# Fitting an Antibody to the Strands of a Cupin Domain

A protein surface built from β-strands poses a mixed chemical problem. Its nonpolar side chains offer area to bury, but the charged and polar groups among them need new partners when water is displaced. The target here, a cupin domain-containing protein from Bacillales, presents such a surface to an antibody Fv.

Target sequence: MEIYRAYLQPNSTYYPEKHHHNTTELATIMSGTITININNESYILNQHDSISFSTDGTHSYANHTNDVVVLHIILKYEI

Starting Fv: VH: QVQLVQSGAELKKPGASVKLSCKASGYTFTDYFISWVKQATGQGLEWIGEIIPEFDAPYYNEKFKGRATLTADKSTSTAYMELRSLRSEDSAVYFCARVEGYFGFDIWGTGTTVTVSS VL: DIQMTQSPSSLSASVGDRVTITCKASDHIDFAVAWYQQKPGQAPRLLISGAGKLETGVPSRFSGSGTGKDYTLTISSLQPEDFATYYCQQIWLSPGTFGGGTKVEIK

Predicted structure:
């Protein structure tokens, strides 16, 4: 299990590298509004929102705002 | 007003366990994480671990993993830290703190003094 | 673990002086820095999070800056109530580690 605390700058996009098979990602929005793309579907999340998904496909975090977006990301490796 | 109220001082013998409480009030308990910090007398600050109350999901500094247990009771808005197999070097003030949206610890409890003496 | 090397460990300054405290991380921490003030017998007080975001109620004489591995807390004009020990914390990666502290004494 890995835990990241990310500060995504205004008008930037983060493209995570592919993870090992059977990886679950749990993202919690600590501050701001983020757009998360998961397998070509977009989700808009606000402060205190959480989303859990399989990272077997592709995903990205896009900050389309003029504020810093702060994220708590848990990666859990399961078999 | 936002507060974290911590349990009272504890005097313990080596090998015993202690369970400290941290009751939150004045905010939505499940919206914020709770971290625990150790400060031995005249020393700096050491992070013990953190609990995500919404999921009752803890994670730990490896130094405390296996001896520390963090839990959260959403019904009482209370976080707990249990420390087992106490040793004299565990004598310290233990703080709980609320983690705000930039991961700063914005509200701190007043601390619980734990004394471990033979 | 990411180490935070805080300097100086102590300093003496006069009221009105500009005070600078630095923290160097052992790896890049990408603005994941908080700064705390602690007075004897009290819990720490958050001053700054996200390297530069001033906490509500903290006087504007406090500011934070930095990028990569190098972060700075500045007190632009030291006041008598600023006698305290100051800590940085990296929160990029668990365990979130604190610097060793800087004790600020007024001459």
């Amino acid at each position: 299990m890995e835990i990241y605390r990310a500060y995504l700058q205004p008008n930037s996009t983060y493209y995570p590298e592919k993870h090992h098979h059977n990886t679950t990602e749990l993202a919690t929005i600590m501050s701001g509004t983020i757009t998360i793309n998961i397998n070509n579907e977009s989700y808009i999340l606000n402060q205190h929102d959480s989303i859990s998904f399989s990272t077997d496909g592709t995903h990205s975090y896009a900050n389309h705002t003029n504020d810093v977006v702060v994220l708590h990301i848990i990666l859990k490796y399961e078999i | 007003q936002v507060q974290l109220v911590q349990s009272g001082a504890e005097l313990k013998k080596p090998g015993a366990s202690v369970k400290l409480s941290c009751k939150a009030s004045g905010y939505t308990f499940t919206d914020y994480f709770i971290s625990w910090v150790k400060q031995a007398t005249g020393q700096g600050l050491e992070w013990i671990g953190e609990i995500i109350p919404e999921f009752d999901a803890p994670y730990y500094n490896e130094k405390f993993k296996g001896r520390a247990t963090l839990t959260a009771d959403k019904s009482t808005s209370t976080a707990y830290m249990e420390l087992r197999s106490l040793r004299s070097e565990d004598s310290a003030v233990y703080f709980c703190a609320r983690v705000e949206g930039y991961f700063g610890f914005d509200i701190w409890g007043t601390g619980t003094t734990v004394t471990v003496s033979s | 673990d990411i180490q935070m090397t805080q300097s100086p460990s102590s300093l003496s300054a006069s009221v009105g002086d500009r005070v600078t405290i630095t923290c160097k991380a052992s790896d890049h921490i990408d603005f994941a820095v908080a700064w705390y003030q602690q007075k004897p017998g009290q819990a720490p007080r958050l001053l700054i999070s996200g390297a530069g975001k001033l906490e509500t109620g903290v006087p504007s004489r406090f500011s934070g800056s930095g990028t990569g591995k190098d972060y700075t807390l500045t007190i632009s004009s030291l006041q008598p109530e600023d006698f305290a020990t100051y800590y940085c914390q990296q929160i990029w990666l668990s365990p979130g580690t604190f610097g060793g502290g800087t004790k600020v004494e007024i001459k």

Heavy- and light-chain residues carry the prefixes H: and L: and are numbered sequentially along each chain; unprefixed residues belong to the target. All structures and binding outcomes are computed, and none has been checked by experiment. Each variant is built from and compared with the reference, the best design so far.

## 1. L:Trp92Tyr

L:Trp92, in CDR-L3, rests against Arg5 and Ala6 and forms a main-chain hydrogen bond with Arg5. Predicted affinity after the substitution is reduced. No reliable complex emerges, perhaps because a single ring covers this strand less well than an indole.

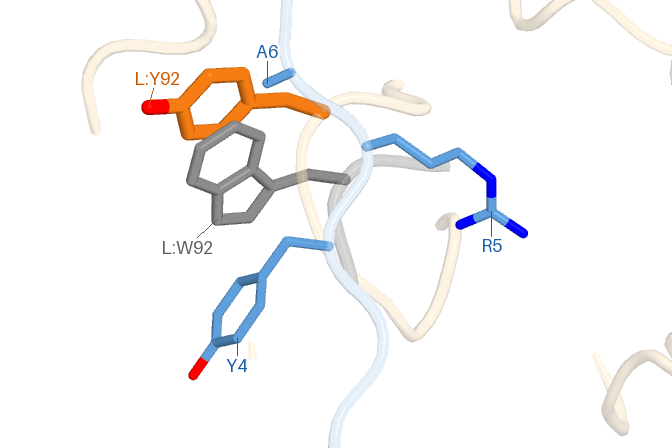
L:Trp92Tyr beside Tyr4, Arg5 and Ala6, with the old side chain gray, the new one orange and target residues blue. In every panel, a dashed line is a polar contact in that particular model; some don't hold up in repeat predictions, and the text doesn't count them.

## 2. H:Asp31Ser, H:Gly101Ser and H:Phe103Leu

H:Asp31 contacts His48 and bonds to it through the backbone, while H:Gly101 grazes Met30, Ser31 and Val70. H:Phe103 lies against Arg5, Tyr7, Met30, Val70, Leu71 and His72. In predicted binding, the variant is neither a gain nor a loss.

H:Ser31 releases His48, H:Ser101 remains peripheral, and H:Leu103 keeps Arg5, Met30 and Val70. New contacts, L:Ile91 with Tyr7 and L:Ser94 with the Ile3 backbone, may compensate. The reference stands.

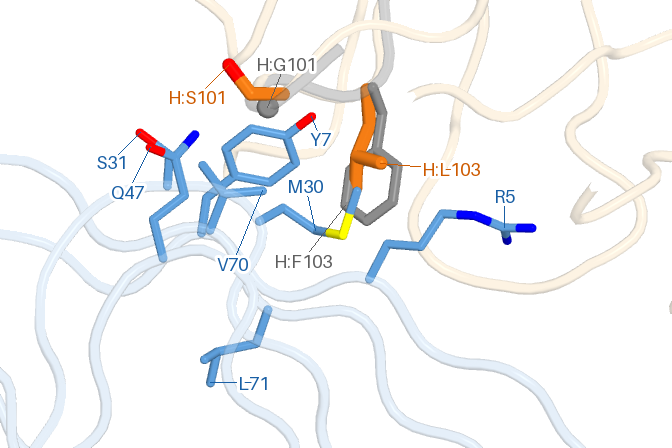
H:Phe103Leu and H:Gly101Ser near Arg5, Tyr7, Met30, Ser31 and Val70.

## 3. H:Tyr102Leu, L:Phe31Ile and L:Ile91Glu

H:Tyr102 contacts Tyr7, Ser31 and Val70, and its backbone bonds to Tyr7. L:Phe31 touches Gln9, and the L:Ile91 backbone bonds to Arg5. Modelling indicates impaired binding, with no dependable placement. Losing two rings or adding a charge could be responsible.

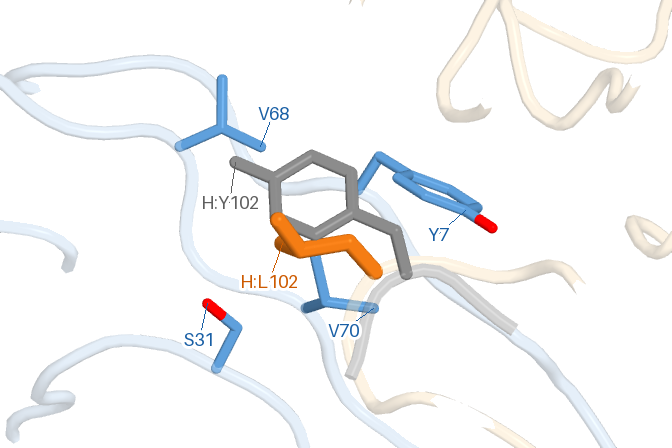
H:Tyr102Leu, overlaid on the earlier pose, near Tyr7, Ser31, Val68 and Val70.

## 4. H:Phe33Tyr, H:Glu50Arg and H:Gly101Ser

H:Phe33 meets Met30 and His72, H:Glu50 forms a salt bridge with Arg5, and H:Gly101 skims the surface near Met30. The computed outcome is negative for binding, and the docking is uncertain. Repulsion between H:Arg50 and Arg5 is a plausible cause, though it is not isolated.

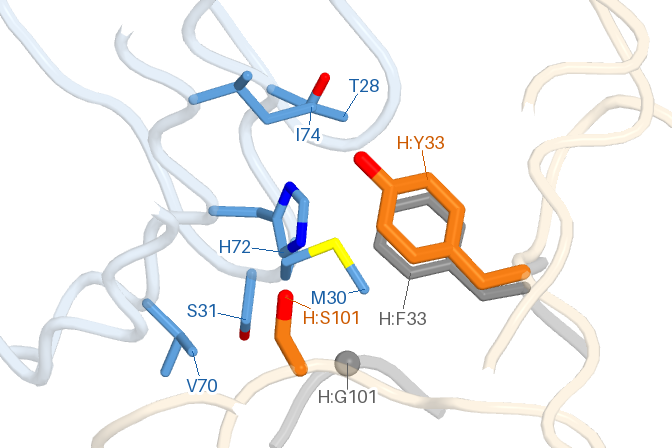
H:Phe33Tyr and H:Gly101Ser, overlaid on the earlier pose, near Thr28, Met30, Ser31 and His72.

## 5. H:Tyr102Trp

This substitution enlarges the CDR-H3 ring that touches Tyr7, Ser31 and Val70. Predicted affinity goes down. No trustworthy complex is obtained, so the cause is unclear; the indole may be hard to accommodate with these neighboring binder residues.

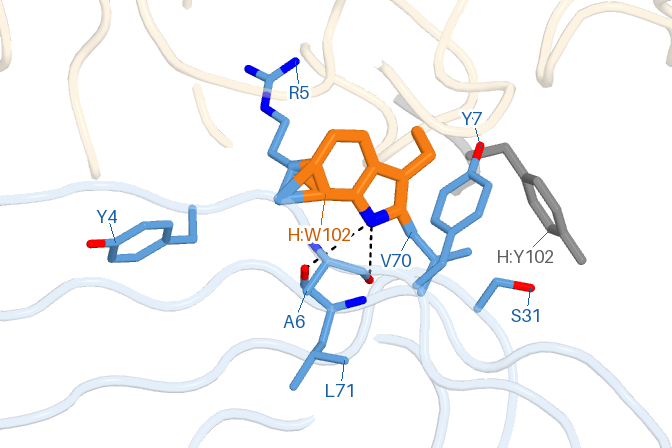
H:Tyr102Trp near Tyr7, Ser31 and Val70.

## 6. L:Trp92Ile

A branched aliphatic side chain replaces the indole over Arg5 and Ala6. The variant is predicted to be a weaker binder than the reference and has no well-defined binding mode. Hydrophobicity alone apparently cannot replace a broad, flat ring.

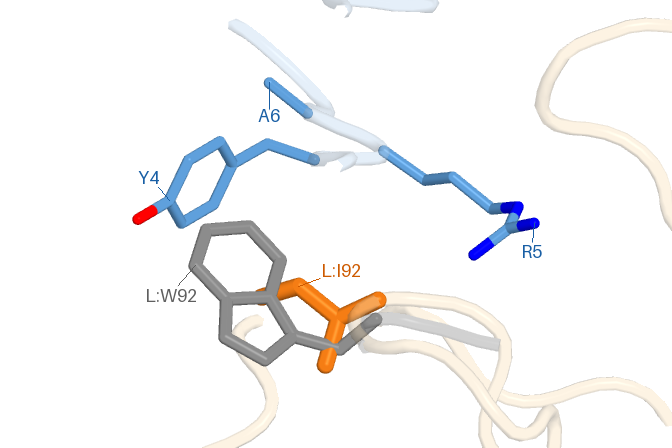
L:Trp92Ile, overlaid on the earlier pose, beside Tyr4, Arg5 and Ala6.

## 7. H:Phe33Ile, H:Tyr102Phe and L:Ile91Leu

These substitutions remove the ring against Met30 and His72, delete the hydroxyl from the residue against Tyr7, and shift a branch point where the backbone bonds to Arg5. Predicted affinity is reduced. The complex cannot be placed reliably, and the three effects cannot be separated.

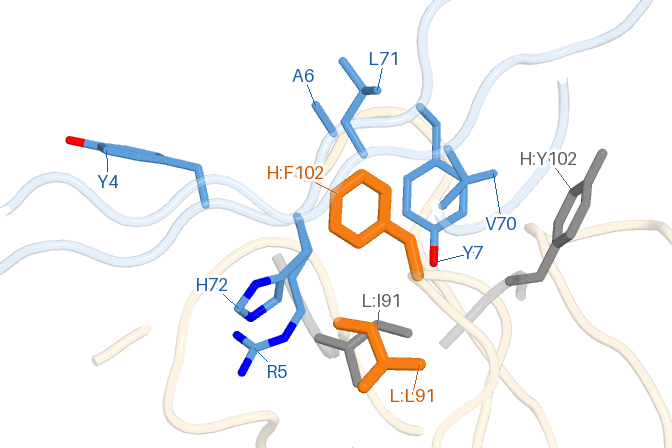
H:Tyr102Phe and L:Ile91Leu, overlaid on the earlier pose, near Arg5, Tyr7 and Val70.

## 8. H:Phe103Met

H:Phe103 spans the site from Arg5 and Tyr7 to Met30 and His72. In predicted binding, methionine is a step backward, leaving the docking unresolved. Since leucine is tolerated in variant 2, albeit with other substitutions, methionine's flexibility may matter more than the missing ring.

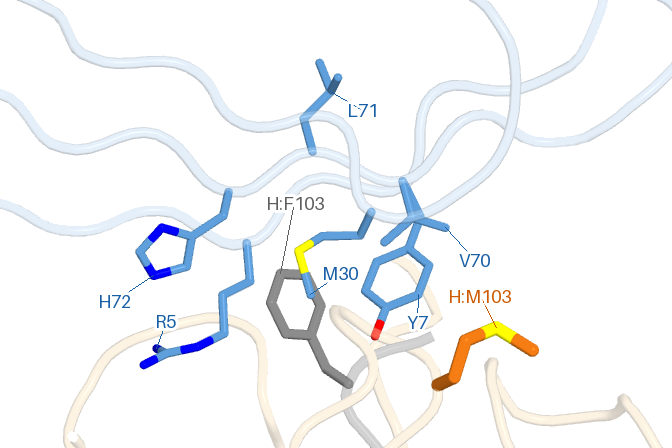
H:Phe103Met, overlaid on the earlier pose, among Arg5, Tyr7, Met30, Val70 and His72.

## 9. H:Glu50Asp and H:Tyr59Asp

In CDR-H2, H:Glu50 pairs with Arg5, while H:Tyr59 covers Ile3 and His72 and hydrogen-bonds to Arg5 and His72. The model reports impaired binding and finds no convincing complex. The shorter acid may fall short of Arg5, and aspartate probably covers nonpolar Ile3 poorly.

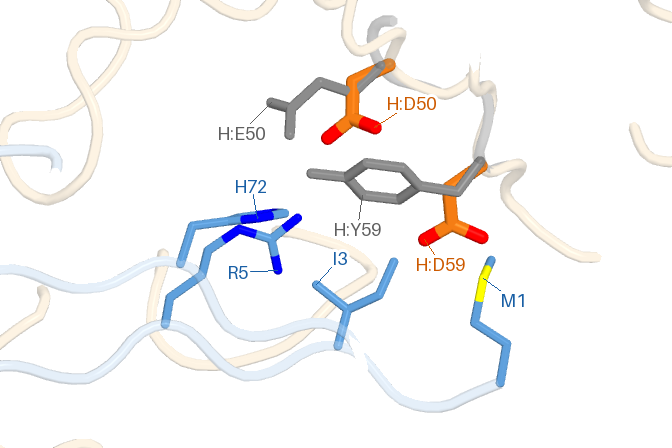
H:Tyr59Asp and H:Glu50Asp, overlaid on the earlier pose, near Met1, Ile3, Arg5 and His72.

## 10. H:Gly101Pro

H:Gly101 only brushes Met30, Ser31 and Val70. With proline, the computed outcome is positive for binding, and this variant becomes the reference.

The proline ring settles against Met30, and H:Tyr59 reaches Met1. H:Asp31 loosens from His48, H:Phe33 leaves Met30, and H:Tyr59 loses its bond to Arg5. Nonpolar packing and a stiffer CDR-H3 probably outweigh these losses.

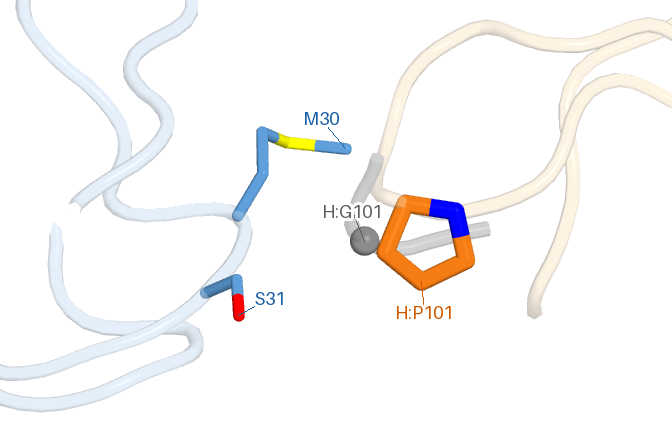
H:Gly101Pro beside Met30 and Ser31.

## 11. H:Tyr59Glu and H:Tyr102Arg

Charged residues replace one tyrosine against Met1 and Ile3 and another against Tyr7, Ser31 and Val70. Predicted affinity goes down sharply, and no credible docking remains. Burying charges against these largely nonpolar patches is probably costly, though either substitution could dominate.

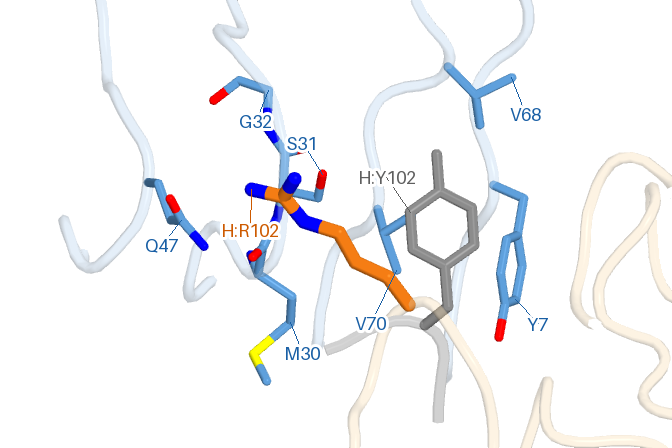
H:Tyr102Arg, overlaid on the earlier pose, near Tyr7, Ser31, Val68 and Val70.

## 12. L:Phe31Met

L:Phe31, in CDR-L1, lies against Gln9. The methionine variant is predicted to bind more weakly than the reference.

L:Met31 only grazes Tyr7 and Gln9. H:Phe33 regains Met30, but H:Tyr102 leaves Ser31 and L:Ile91 loses its bond to Arg5. The rigid ring may help seat the neighboring loops.

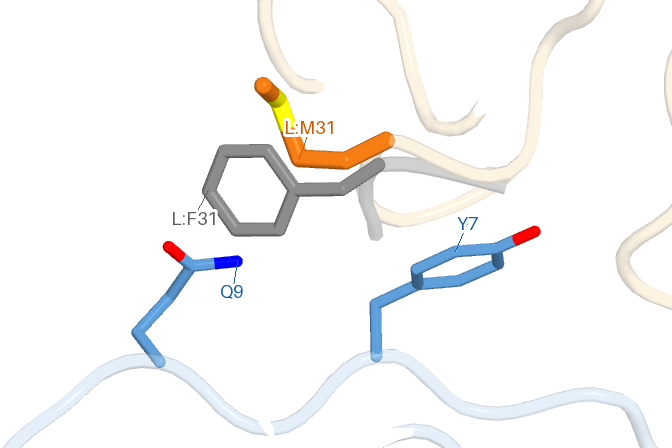
L:Phe31Met near Tyr7 and Gln9.

## 13. L:Ser94Ala

In the current reference, L:Ser94 hydrogen-bonds to Arg5 and makes a main-chain bond with Ile3. Predicted affinity after the substitution is essentially unchanged, so serine stays.

Alanine keeps the Ile3 bond and loses the one to Arg5, while L:Ile91 gains contact with Tyr7. The hydroxyl appears dispensable.

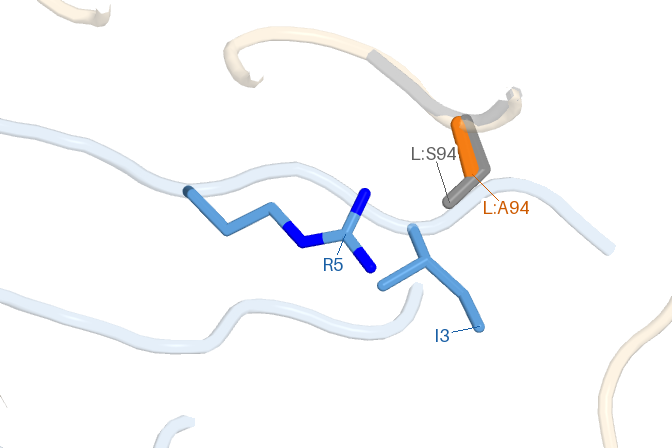
L:Ser94Ala beside Ile3 and Arg5.

## 14. H:Tyr59Phe and L:Ile91Glu

H:Tyr59 covers Met1 and Ile3, and L:Ile91 bonds to Arg5 through its backbone. In predicted binding, this pair is a step backward.

H:Phe59 keeps its contacts and adds Ile74. L:Glu91 retains the backbone bond, lies against Arg5 and forms a salt bridge with it, while H:Tyr102 leaves Ser31. The new ion pair may not repay the cost of dehydrating the carboxylate, although the missing tyrosine hydroxyl could also matter.

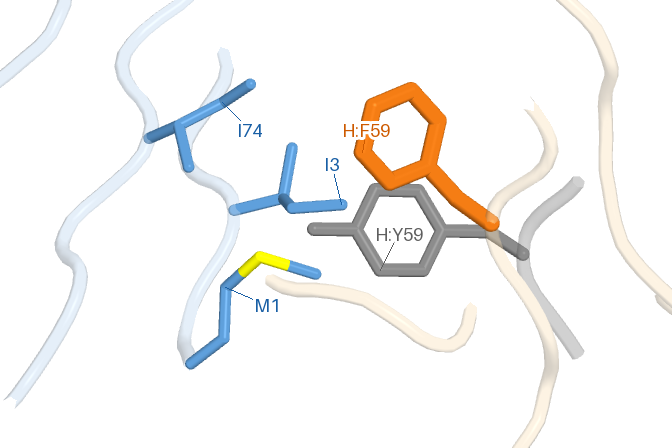
H:Tyr59Phe near Met1, Ile3 and Ile74.

## 15. H:Tyr102Trp and L:Leu93Ser

H:Tyr102 contacts Tyr7, Ser31 and Val70, and L:Leu93 touches Tyr4. Modelling indicates improved binding, and both substitutions enter the reference.

H:Trp102 keeps Val70 and Tyr7, including the backbone bond, reaches Val68 and hydrogen-bonds to Ser31. L:Ser93 still touches Tyr4, and L:Ile91 meets Tyr7. Tryptophan alone fares worse in variant 5, so its fit may depend on H:Pro101 or L:Ser93; the serine could also supply the gain itself.

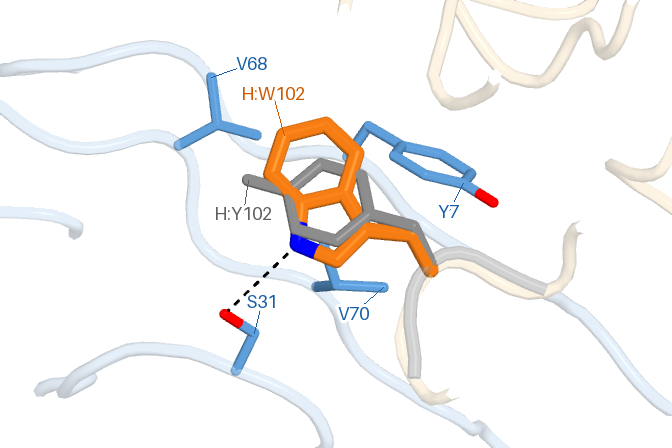
H:Tyr102Trp among Tyr7, Ser31, Val68 and Val70.

## 16. L:Trp92Gln

L:Trp92 now covers Tyr4, Arg5 and Ala6 and keeps its main-chain bond with Arg5. The computed outcome for glutamine is strongly negative for binding.

The bond survives, but the side-chain packing disappears and L:Ile91 leaves Tyr7. As with tyrosine and isoleucine, the missing indole surface is the likely cause.

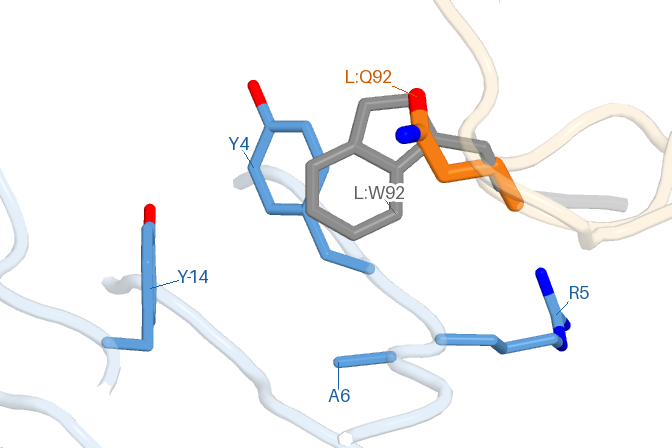
L:Trp92Gln beside Tyr4, Arg5, Ala6 and Tyr14.

## 17. H:Ala57Ile, L:Ala32Pro and L:Gly52Ser

L:Ala32 touches Tyr7, whereas H:Ala57 and L:Gly52 make no consistent target contact. Predicted affinity goes up, and all three substitutions are kept.

L:Pro32 stays against Tyr7, H:Ile57 brushes Leu26 and Ile74, and L:Ser52 remains off the target. H:Asp31 and H:Tyr32 engage His48, while H:Glu50 loses its salt bridge and H:Trp102 its hydrogen bonds. The Fv may be reseating, but the contacts do not single out a cause.

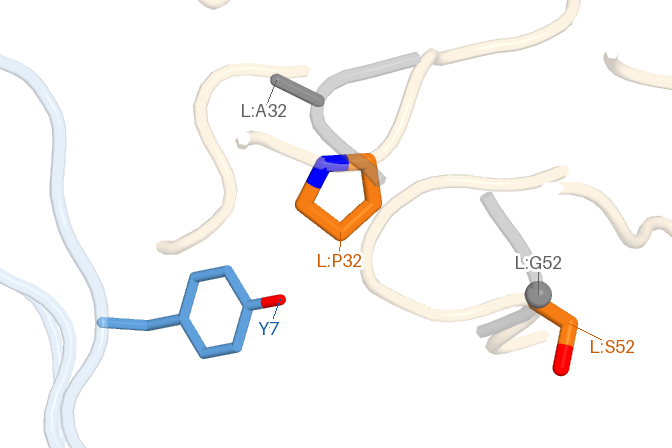
L:Ala32Pro and L:Gly52Ser, with the old binder overlaid on the new pose and Tyr7 drawn.

## The resulting design

Variant 17 is the best overall, with a confidently modelled interface and far better predicted binding than the start. It carries H:Ala57Ile, H:Gly101Pro, H:Tyr102Trp, L:Ala32Pro, L:Gly52Ser and L:Leu93Ser.

Final Fv: VH: QVQLVQSGAELKKPGASVKLSCKASGYTFTDYFISWVKQATGQGLEWIGEIIPEFDIPYYNEKFKGRATLTADKSTSTAYMELRSLRSEDSAVYFCARVEPWFGFDIWGTGTTVTVSS VL: DIQMTQSPSSLSASVGDRVTITCKASDHIDFPVAWYQQKPGQAPRLLISGASKLETGVPSRFSGSGTGKDYTLTISSLQPEDFATYYCQQIWSSPGTFGGGTKVEIK

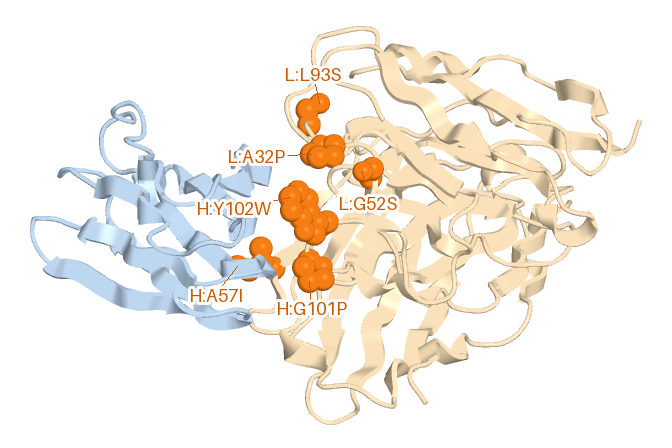
The final complex, with the target pale blue, the binder pale orange and the substituted side chains as orange spheres.

## What this target wants

The predictions favor shaped, nonpolar side chains over Met30, Val70 and Tyr7: proline at H:101, phenylalanine at H:103 and, in the company of H:Pro101 and L:Ser93, tryptophan at H:102. Around this core, the best model keeps rings at H:33 for Met30 and His72, H:55 for Leu26, H:59 for Met1, Ile3 and His72, and L:31 for the strand from Arg5 to Tyr7. L:Pro32 adjoins Tyr7, and H:Asp31 and H:Tyr32 hold His48. Tryptophan is preferred at L:92 to every replacement tried, although it is not among the final model's contacts.

Arg5 ends up with neutral hydrogen-bond partners: H:Tyr59, L:Ser94 and the L:Ile91 backbone. A salt bridge to it appears optional, though both variants that replace H:Glu50 fare worse. The predictions discourage flexible methionine in place of H:Phe103 or L:Phe31 and, more tentatively because these come only in combinations, new charges at H:59, H:102 or L:91.